# Mutating a minibinder against a blue copper domain

A loop tryptophan, close in sequence to a histidine and a proline, marks the binding site on this target, a blue (type 1) copper domain-containing protein from Nitrososphaerota. A 94-residue minibinder meets the largely loop-built site with its second and third helices.

Target: MEEAPMEEAPMEEAPMEPETVEVSIPKGTSTPGCEANEKCFIPSTVTTSVGSTVIWTNDDSAAHTVTSGTAVNGPDGVFDSSILMSGKTFEHTFDEAGSYDYFCVVHPWMTGKVIVV

Starting binder: MKKLKKLIKKFVELLKNPTGKNSYKEISNIYKKLVEVFEENGIEKEDEEKFEMKFYDIAKAIKKGDVKNDEKYEKKLDDFEEFMEELIEKIENQ

Structure prediction before any mutation:
């Protein structure tokens, strides 16, 4: 009996489609404390695909920023919401894969990350 | 109050030369402490917002790199220092 040759098909994951992801800046984050549980931005780490848009909403009563970079090195210039008032939104579309740290400049304990694959 | 004034002096000194290794880290650490101290002393929300906005303008100028011998930066820093001294006076008069 002749065994038919089978090419081993590569296992393909479906490509991630561009998406819109929402991040909240919750109430009470203008005072240190939220960083202990990574709850200054919720979710604090976003993993998404190239072409995706992240939308931050300031659900706190205080003003904040969404500024790429770190409190150690400062802003890095990739994105910056400027002063984001209570109830306002900021969005950024990620066109390049990478890891993007961000923080609030005026509350530097507030940190987050977007991982774009 | 002596601790707060000393902390502000160190902060302004760092902001005059903000581009050294670990300088921004140290600036951020002192800024965080100043926020805590001002909140503990019950400064008005309007003054806290002004403090934060003035610091944001300083941080933006540091990122832009226009701090060495820059008249606009020096004026921003002088204005910020004067404002922090006003906050100290308000706290002392409570």
């Amino acid at each position: 009996m002749e065994e038919a040759p089978m090419e081993e098909a590569p296992m393909e994951e479906a490509p991630m489609e561009p998406e819109t992801v929402e991040v909240s800046i919750p109430k009470g984050t203008s005072t240190p404390g939220c960083e202990a549980n990574e709850k200054c931005f919720i979710p604090s780490t976003v993993t998404t695909s190239v072409g995706s848009t992240v939308i931050w909403t300031n659900d706190d009563s205080a003003a904040h920023t969404v500024t790429s970079g770190t409190a150690v090195n400062g802003p890095d210039g990739v994105f910056d919401s400027s002063i984001l008032m209570s109830g306002k939104t900021f969005e950024h579309t990620f066109d390049e894969a990478g890891s993007y740290d961000y923080f609030c400049v005026v509350h530097p304990w507030m940190t987050g990350k977007v991982i774009v694959v | 109050m002596k601790k707060l004034k000393k902390l502000i002096k160190k902060f302004v000194e760092l902001l005059k030369n903000p581009t050294g290794k670990n300088s921004y880290k140290e600036i951020s650490n002192i800024y965080k402490k100043l926020v805590e101290v001002f909140e503990e002393n019950g400064i008005e929300k309007e003054d806290e917002e002004k403090f934060e906005m003035k610091f944001y303008d300083i941080a933006k100028a540091i990122k832009k790199g226009d701090v060495k011998n820059d008249e606009k930066y020096e004026k921003k820093l002088d204005d910020f220092e004067e404002f922090m001294e006003e906050l100290i006076e308000k706290i002392e008069n409570q």

All structures and binding effects here are computed, not measured. Each step mutates the template, the best binder so far, and is compared with it.

## Glutamate 49 to leucine

Mutating glutamate 49 to leucine gives a much stronger predicted binder. On helix 3, Glu49 has no stable target contact, whereas leucine grazes the target's Ala63 and Met85, and binder Tyr56 gains a hydrogen bond to target Ser82. A nonpolar side chain probably suits this nonpolar edge better than a charge. Leu49 enters the template.

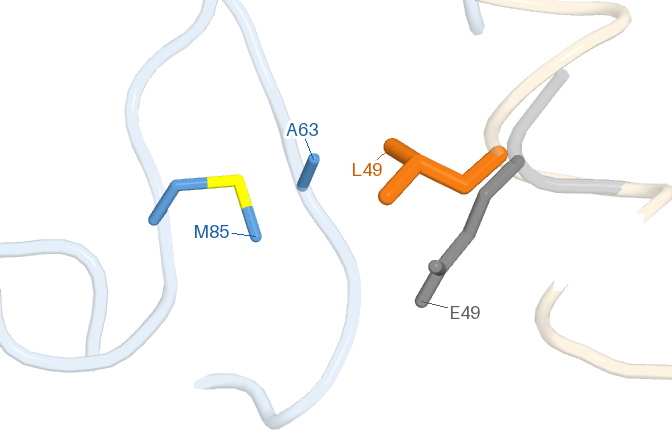
Glutamate 49 to leucine beside Ala63 and Met85, with the old side chain gray, the new one orange and target residues blue. These views use one predicted model apiece and draw its polar contacts as dashes; the discussion ignores those that don't recur across predictions.

## Tyrosine 24 to alanine

If we change tyrosine 24 to alanine, we see far looser predicted binding. Tyr24, on helix 2, lies against the target loop at Ala71, Asn73, Gly74 and Pro75. The mutant cannot be placed reliably, plausibly because a methyl group cannot cover that surface.

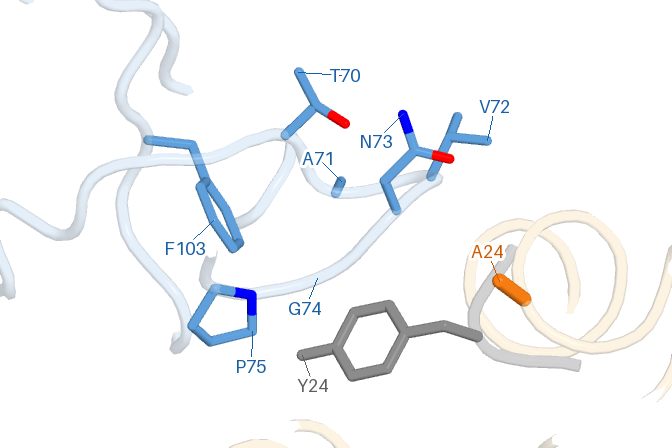
Tyrosine 24 to alanine, with target Thr70 to Pro75 and Phe103.

## Tyrosine 24 to isoleucine

With tyrosine 24 changed to isoleucine, the modelled complex is much less stable. No dependable pose emerges, which suggests that a branched hydrophobic group cannot replace the flat ring against the loop.

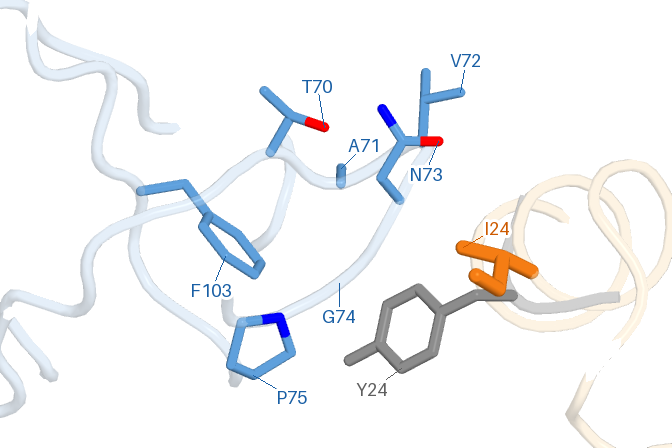
Tyrosine 24 to isoleucine, overlaid on the template pose, with target Thr70 to Pro75 and Phe103.

## Lysine 32 to asparagine

Here lysine 32 to asparagine sharply lowers predicted binding. Lys32, on helix 2, rests on the target's Trp109, and the mutant's placement is uncertain. A short polar amide may be a poorer partner for the indole ring than lysine's hydrocarbon stem.

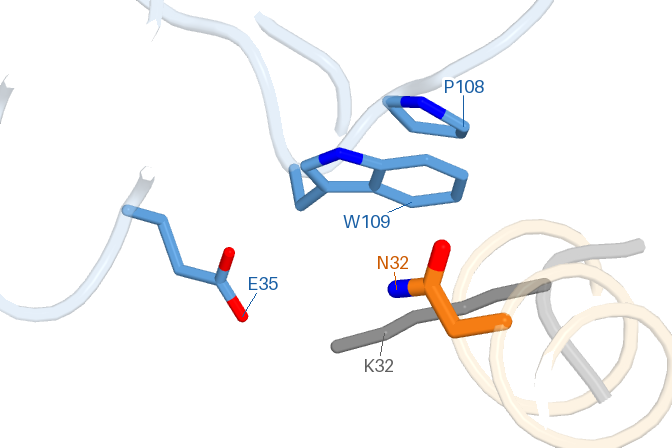
Lysine 32 to asparagine, with target Glu35, Pro108 and Trp109.

## Tyrosine 24 to threonine

Changing tyrosine 24 to threonine leaves the binder's predicted hold much looser than the template's. Again the pose is unresolved. Threonine offers a hydroxyl but presumably lacks the reach and breadth to lie along the target loop.

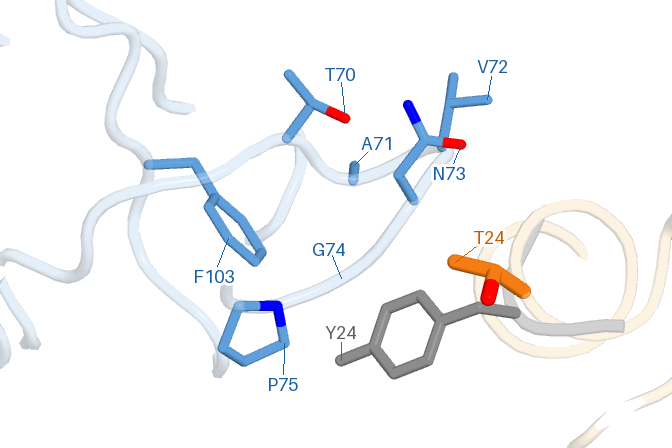
Tyrosine 24 to threonine, overlaid on the template pose, with target Thr70 to Pro75 and Phe103.

## Leucine 49 to isoleucine

Under leucine 49 to isoleucine, computed affinity drops steeply. The light touch on the target's Ala63 and Met85 disappears. Branching near the backbone may shorten the reach or suit the helix less well, but so small a contact change hardly explains the size of the loss.

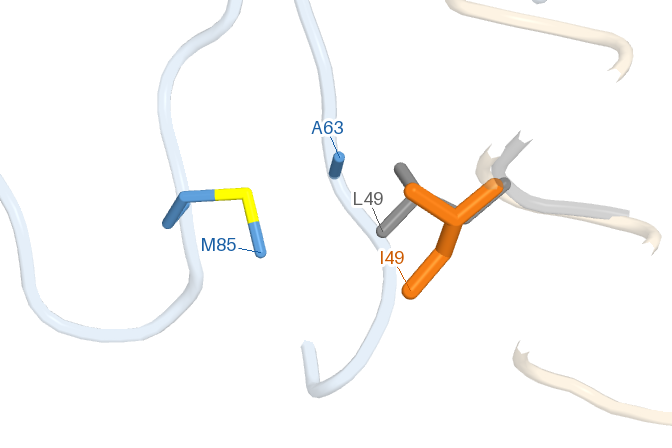
Leucine 49 to isoleucine, with target Ala63 and Met85.

## Leucine 49 to asparagine and phenylalanine 55 to tyrosine

Together, leucine 49 to asparagine and phenylalanine 55 to tyrosine give a much weaker predicted binder. Asn49 makes no lasting target contact, while Tyr55 on helix 3 keeps phenylalanine's contact with target Val105. Binder Glu52 and Tyr56 gain packing on target His107 and Val106, respectively, but Tyr56 loses its packing and hydrogen bond with target Asp80. The effects of the mutations cannot be separated.

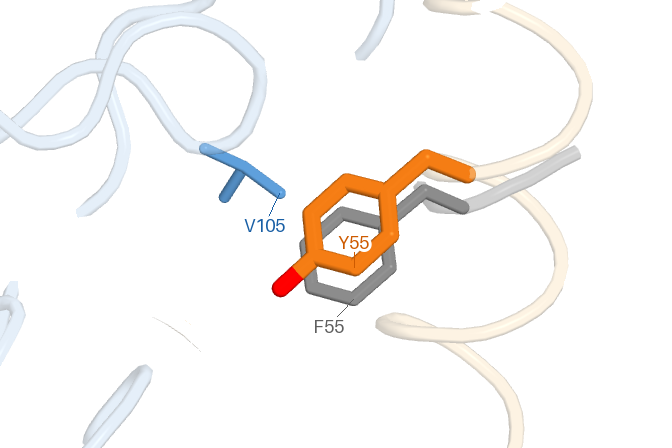
Phenylalanine 55 to tyrosine, with target Val105.

## Tyrosine 24 to histidine and tyrosine 31 to phenylalanine

If we introduce tyrosine 24 to histidine and tyrosine 31 to phenylalanine, predicted binding is far looser. Tyr31, on helix 2, contacts the target's Val106 and Pro108 and hydrogen-bonds to the Val106 backbone. Phenylalanine lacks the hydroxyl for that bond, and histidine offers the Ala71 loop a smaller ring. Either could explain why no reliable pose is found.

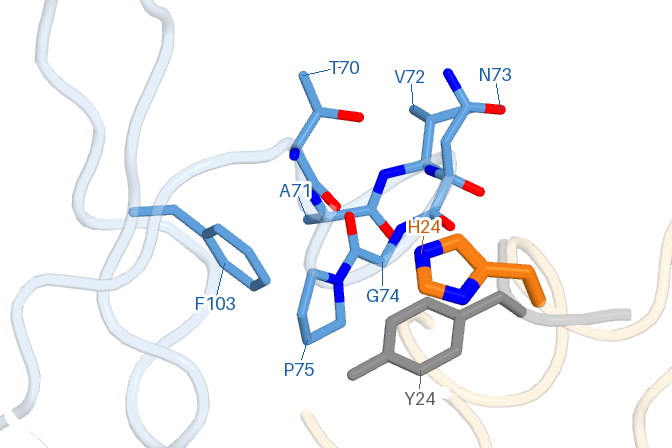
Tyrosine 24 to histidine, overlaid on the template pose, with target Thr70 to Pro75 and Phe103.

## Lysine 32 to threonine and lysine 63 to serine

Once the binder acquires lysine 32 to threonine and lysine 63 to serine, the modelled complex is more stable. Thr32 still meets the target's Trp109, perhaps through a methyl group that asparagine lacks. On helix 3, Ser63 keeps target Pro75 but gives up Asp76. The contacts show no clear source for the gain, and neither mutation can be credited alone. Both join the template.

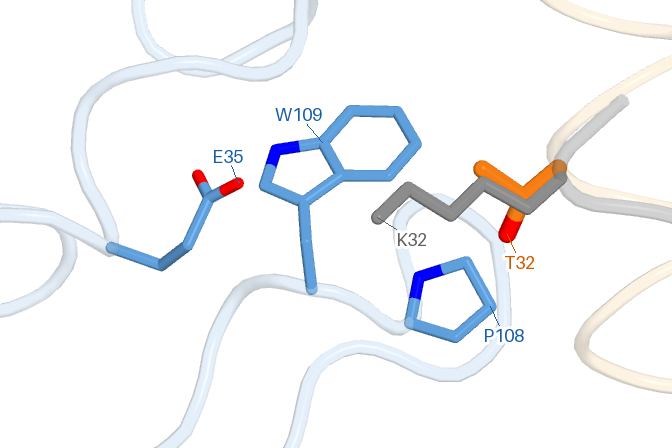
Lysine 32 to threonine, with target Glu35, Pro108 and Trp109.

## Glutamate 52 to asparagine

Here glutamate 52 to asparagine lowers predicted binding. This helix 3 position still contacts the target's Val106 but loses its hydrogen bond to His107, probably because asparagine is shorter and uncharged. Binder Tyr31 also loses its bond to the Val106 backbone.

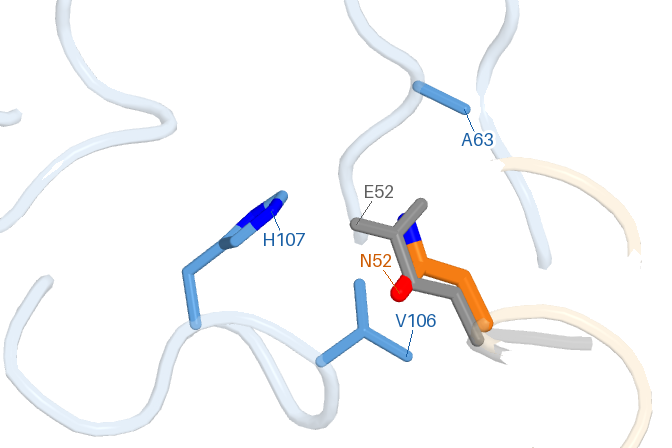
Glutamate 52 to asparagine, with target Ala63, Val106 and His107.

## Serine 63 to alanine

Changing serine 63 to alanine leaves the predicted hold about as it was. Either small side chain sits against the target's Pro75, so the hydroxyl seems dispensable. The template keeps serine.

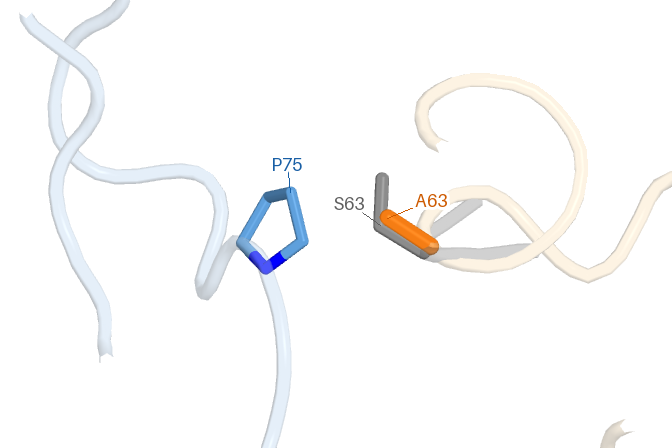
Serine 63 to alanine, with target Pro75.

## Tyrosine 24 to leucine

Under tyrosine 24 to leucine, computed affinity falls sharply. Tyrosine spans target Ala71 to Pro75 in this template, whereas leucine finds no stable contact and the binder shifts. Binder Lys25 loses its packing and backbone hydrogen bond with target Val72, and binder Ser28 loses its bond to the Ala71 backbone. The ring appears to hold this stretch of helix 2 in register.

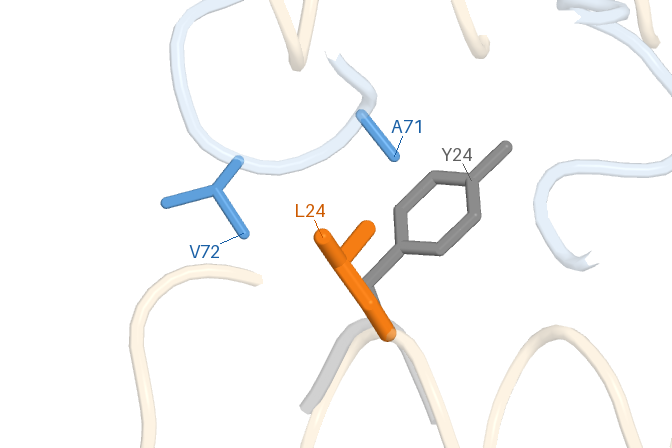
Tyrosine 24 to leucine, with the template overlaid on the new pose beside target Ala71 and Val72.

## Methionine 53 to aspartate and phenylalanine 55 to tryptophan

Combining methionine 53 to aspartate with phenylalanine 55 to tryptophan gives a weaker predicted binder. On helix 3, Asp53 only brushes the target's Ile83, which methionine packs against. Trp55 keeps target Val105, hydrogen-bonds to its backbone and reaches Val106. Binder Lys60 gains target Pro75, while binder Ser28 loses its bond to Ala71. A charge beside Ile83 may outweigh the added contacts, though neither mutation is isolated.

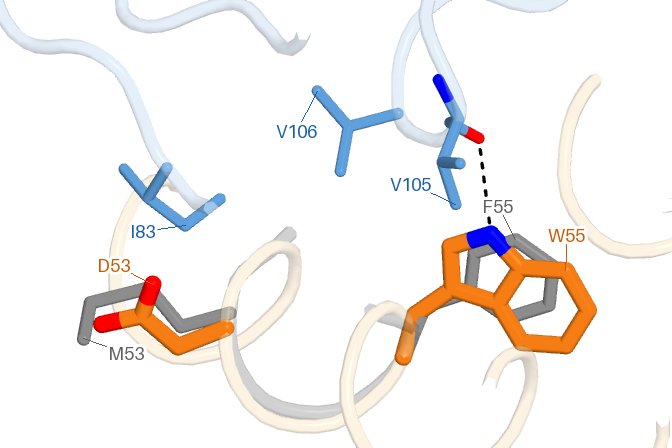
Methionine 53 to aspartate and phenylalanine 55 to tryptophan, with target Ile83, Val105 and Val106.

## Lysine 25 to arginine and lysine 60 to leucine

If we introduce lysine 25 to arginine and lysine 60 to leucine, predicted binding stays roughly steady. Arg25 preserves the packing on target Val72 and the backbone-to-backbone hydrogen bond, which needs no particular side chain. Position 60 trades a glancing contact with target Asp80 for packing on Pro75. Neither mutation is kept.

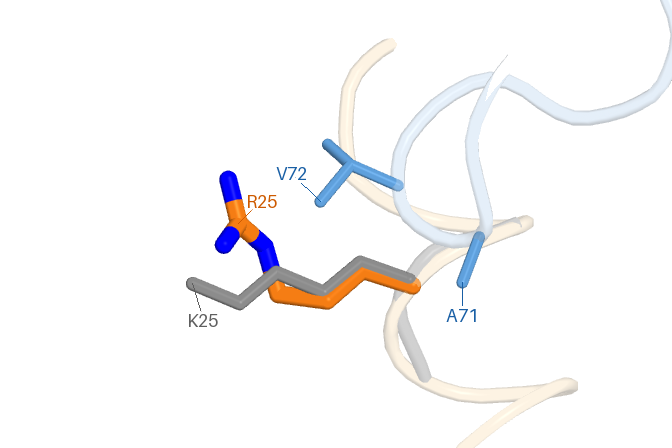
Lysine 25 to arginine, with target Ala71 and Val72.

## Glutamate 39 to glutamine

With glutamate 39 changed to glutamine, the modelled complex is more stable. Glu39, on helix 2, only skims the target's Thr31, whereas glutamine hydrogen-bonds to Thr31 and the Ser30 backbone. An amide can donate as well as accept hydrogen bonds, which likely suits this loop. Gln39 is carried forward.

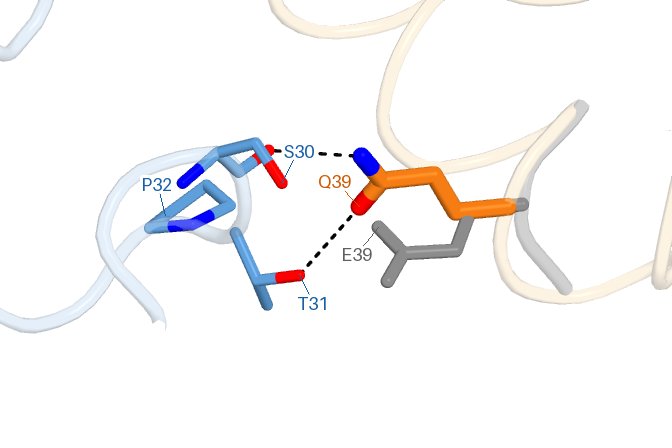
Glutamate 39 to glutamine, with target Ser30, Thr31 and Pro32.

## Lysine 33 to glutamate

Here lysine 33 to glutamate keeps predicted binding about level. Neither side chain at this helix 2 position engages the target consistently, which probably explains why charge reversal is tolerated. The template is unchanged.

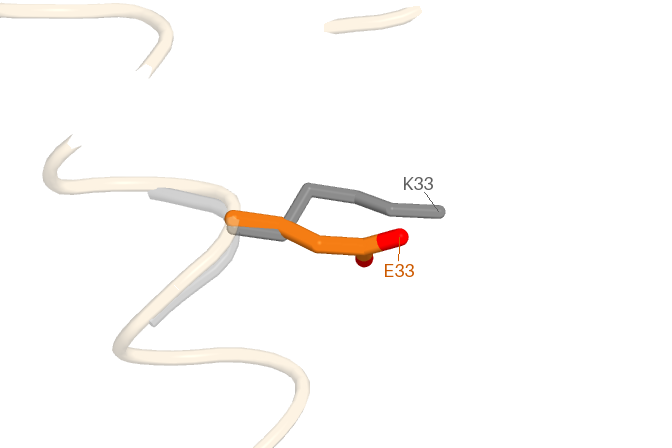
Lysine 33 to glutamate, with no target residue near enough to draw.

## Tyrosine 56 to lysine

Changing tyrosine 56 to lysine leaves the predicted hold far looser. From helix 3, Tyr56 contacts the target's Thr65, Asp80, Ser82, Ile83 and Val105, and hydrogen-bonds to Asp80 and Ser82. The mutant has no trustworthy pose. Lysine could in principle pair with Asp80, but it probably cannot replace both ring and hydroxyl.

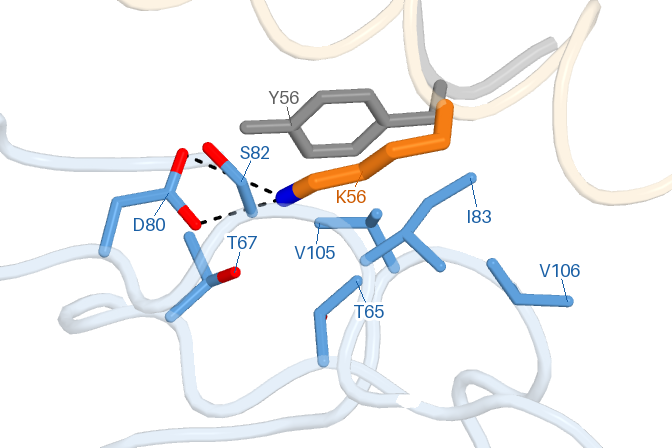
Tyrosine 56 to lysine, with target Thr65, Thr67, Asp80, Ser82, Ile83, Val105 and Val106.

## Valine 35 to leucine

Under valine 35 to leucine, computed affinity holds roughly steady. Either aliphatic side chain on helix 2 packs against the target's Trp109. Binder Tyr24 loses target Val72, and binder Ser28 loses its packing and hydrogen bond with Ala71, without evident net cost. Valine is retained.

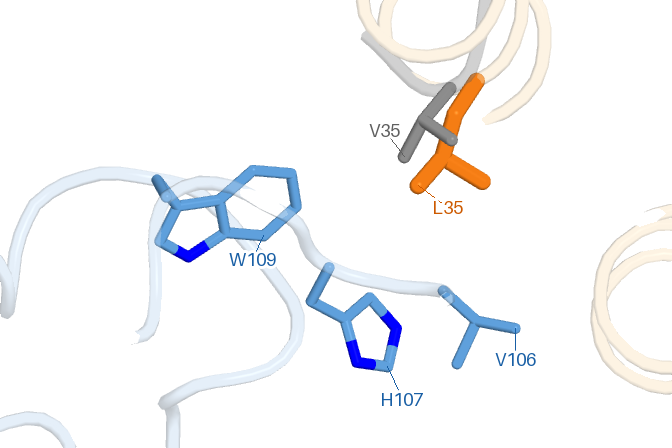
Valine 35 to leucine, with target Val106, His107 and Trp109.

## What the target favors

The best design carries glutamate 49 to leucine, lysine 32 to threonine, lysine 63 to serine and glutamate 39 to glutamine. Its interface is modelled with confidence, and it is predicted to bind far better than the starting binder.

Final binder: MKKLKKLIKKFVELLKNPTGKNSYKEISNIYTKLVEVFQENGIEKEDELKFEMKFYDIAKAISKGDVKNDEKYEKKLDDFEEFMEELIEKIENQ

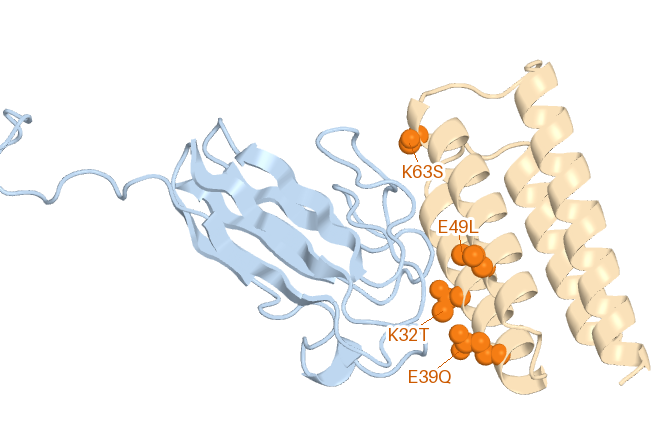
The final complex, with the target pale blue, the binder pale orange and side chains that differ from the start as orange spheres.

The predictions favor tyrosine at binder position 24, along the target's Ala71 to Pro75 loop, and at 56, where ring and hydroxyl serve the mixed surface around Asp80 and Ile83. They also favor Glu52 facing target His107, Gln39 facing Ser30 and Thr31, and Leu49 beside Ala63 and Met85. Target Trp109 accepts threonine or lysine at binder position 32 and valine or leucine at 35, while Pro75 accepts serine or alanine at 63. Binder Tyr31, Met53 and Phe55 cover target Val106, Ile83 and Val105, respectively, but are varied only in paired mutations, so their individual requirements remain uncertain.

The predictions disfavor small or aliphatic residues at 24, lysine at 56, asparagine at 32 or 52, and glutamate or isoleucine at 49. They reward side chains whose shape and hydrogen bonding match these loops, more than added hydrophobicity or extra contacts alone.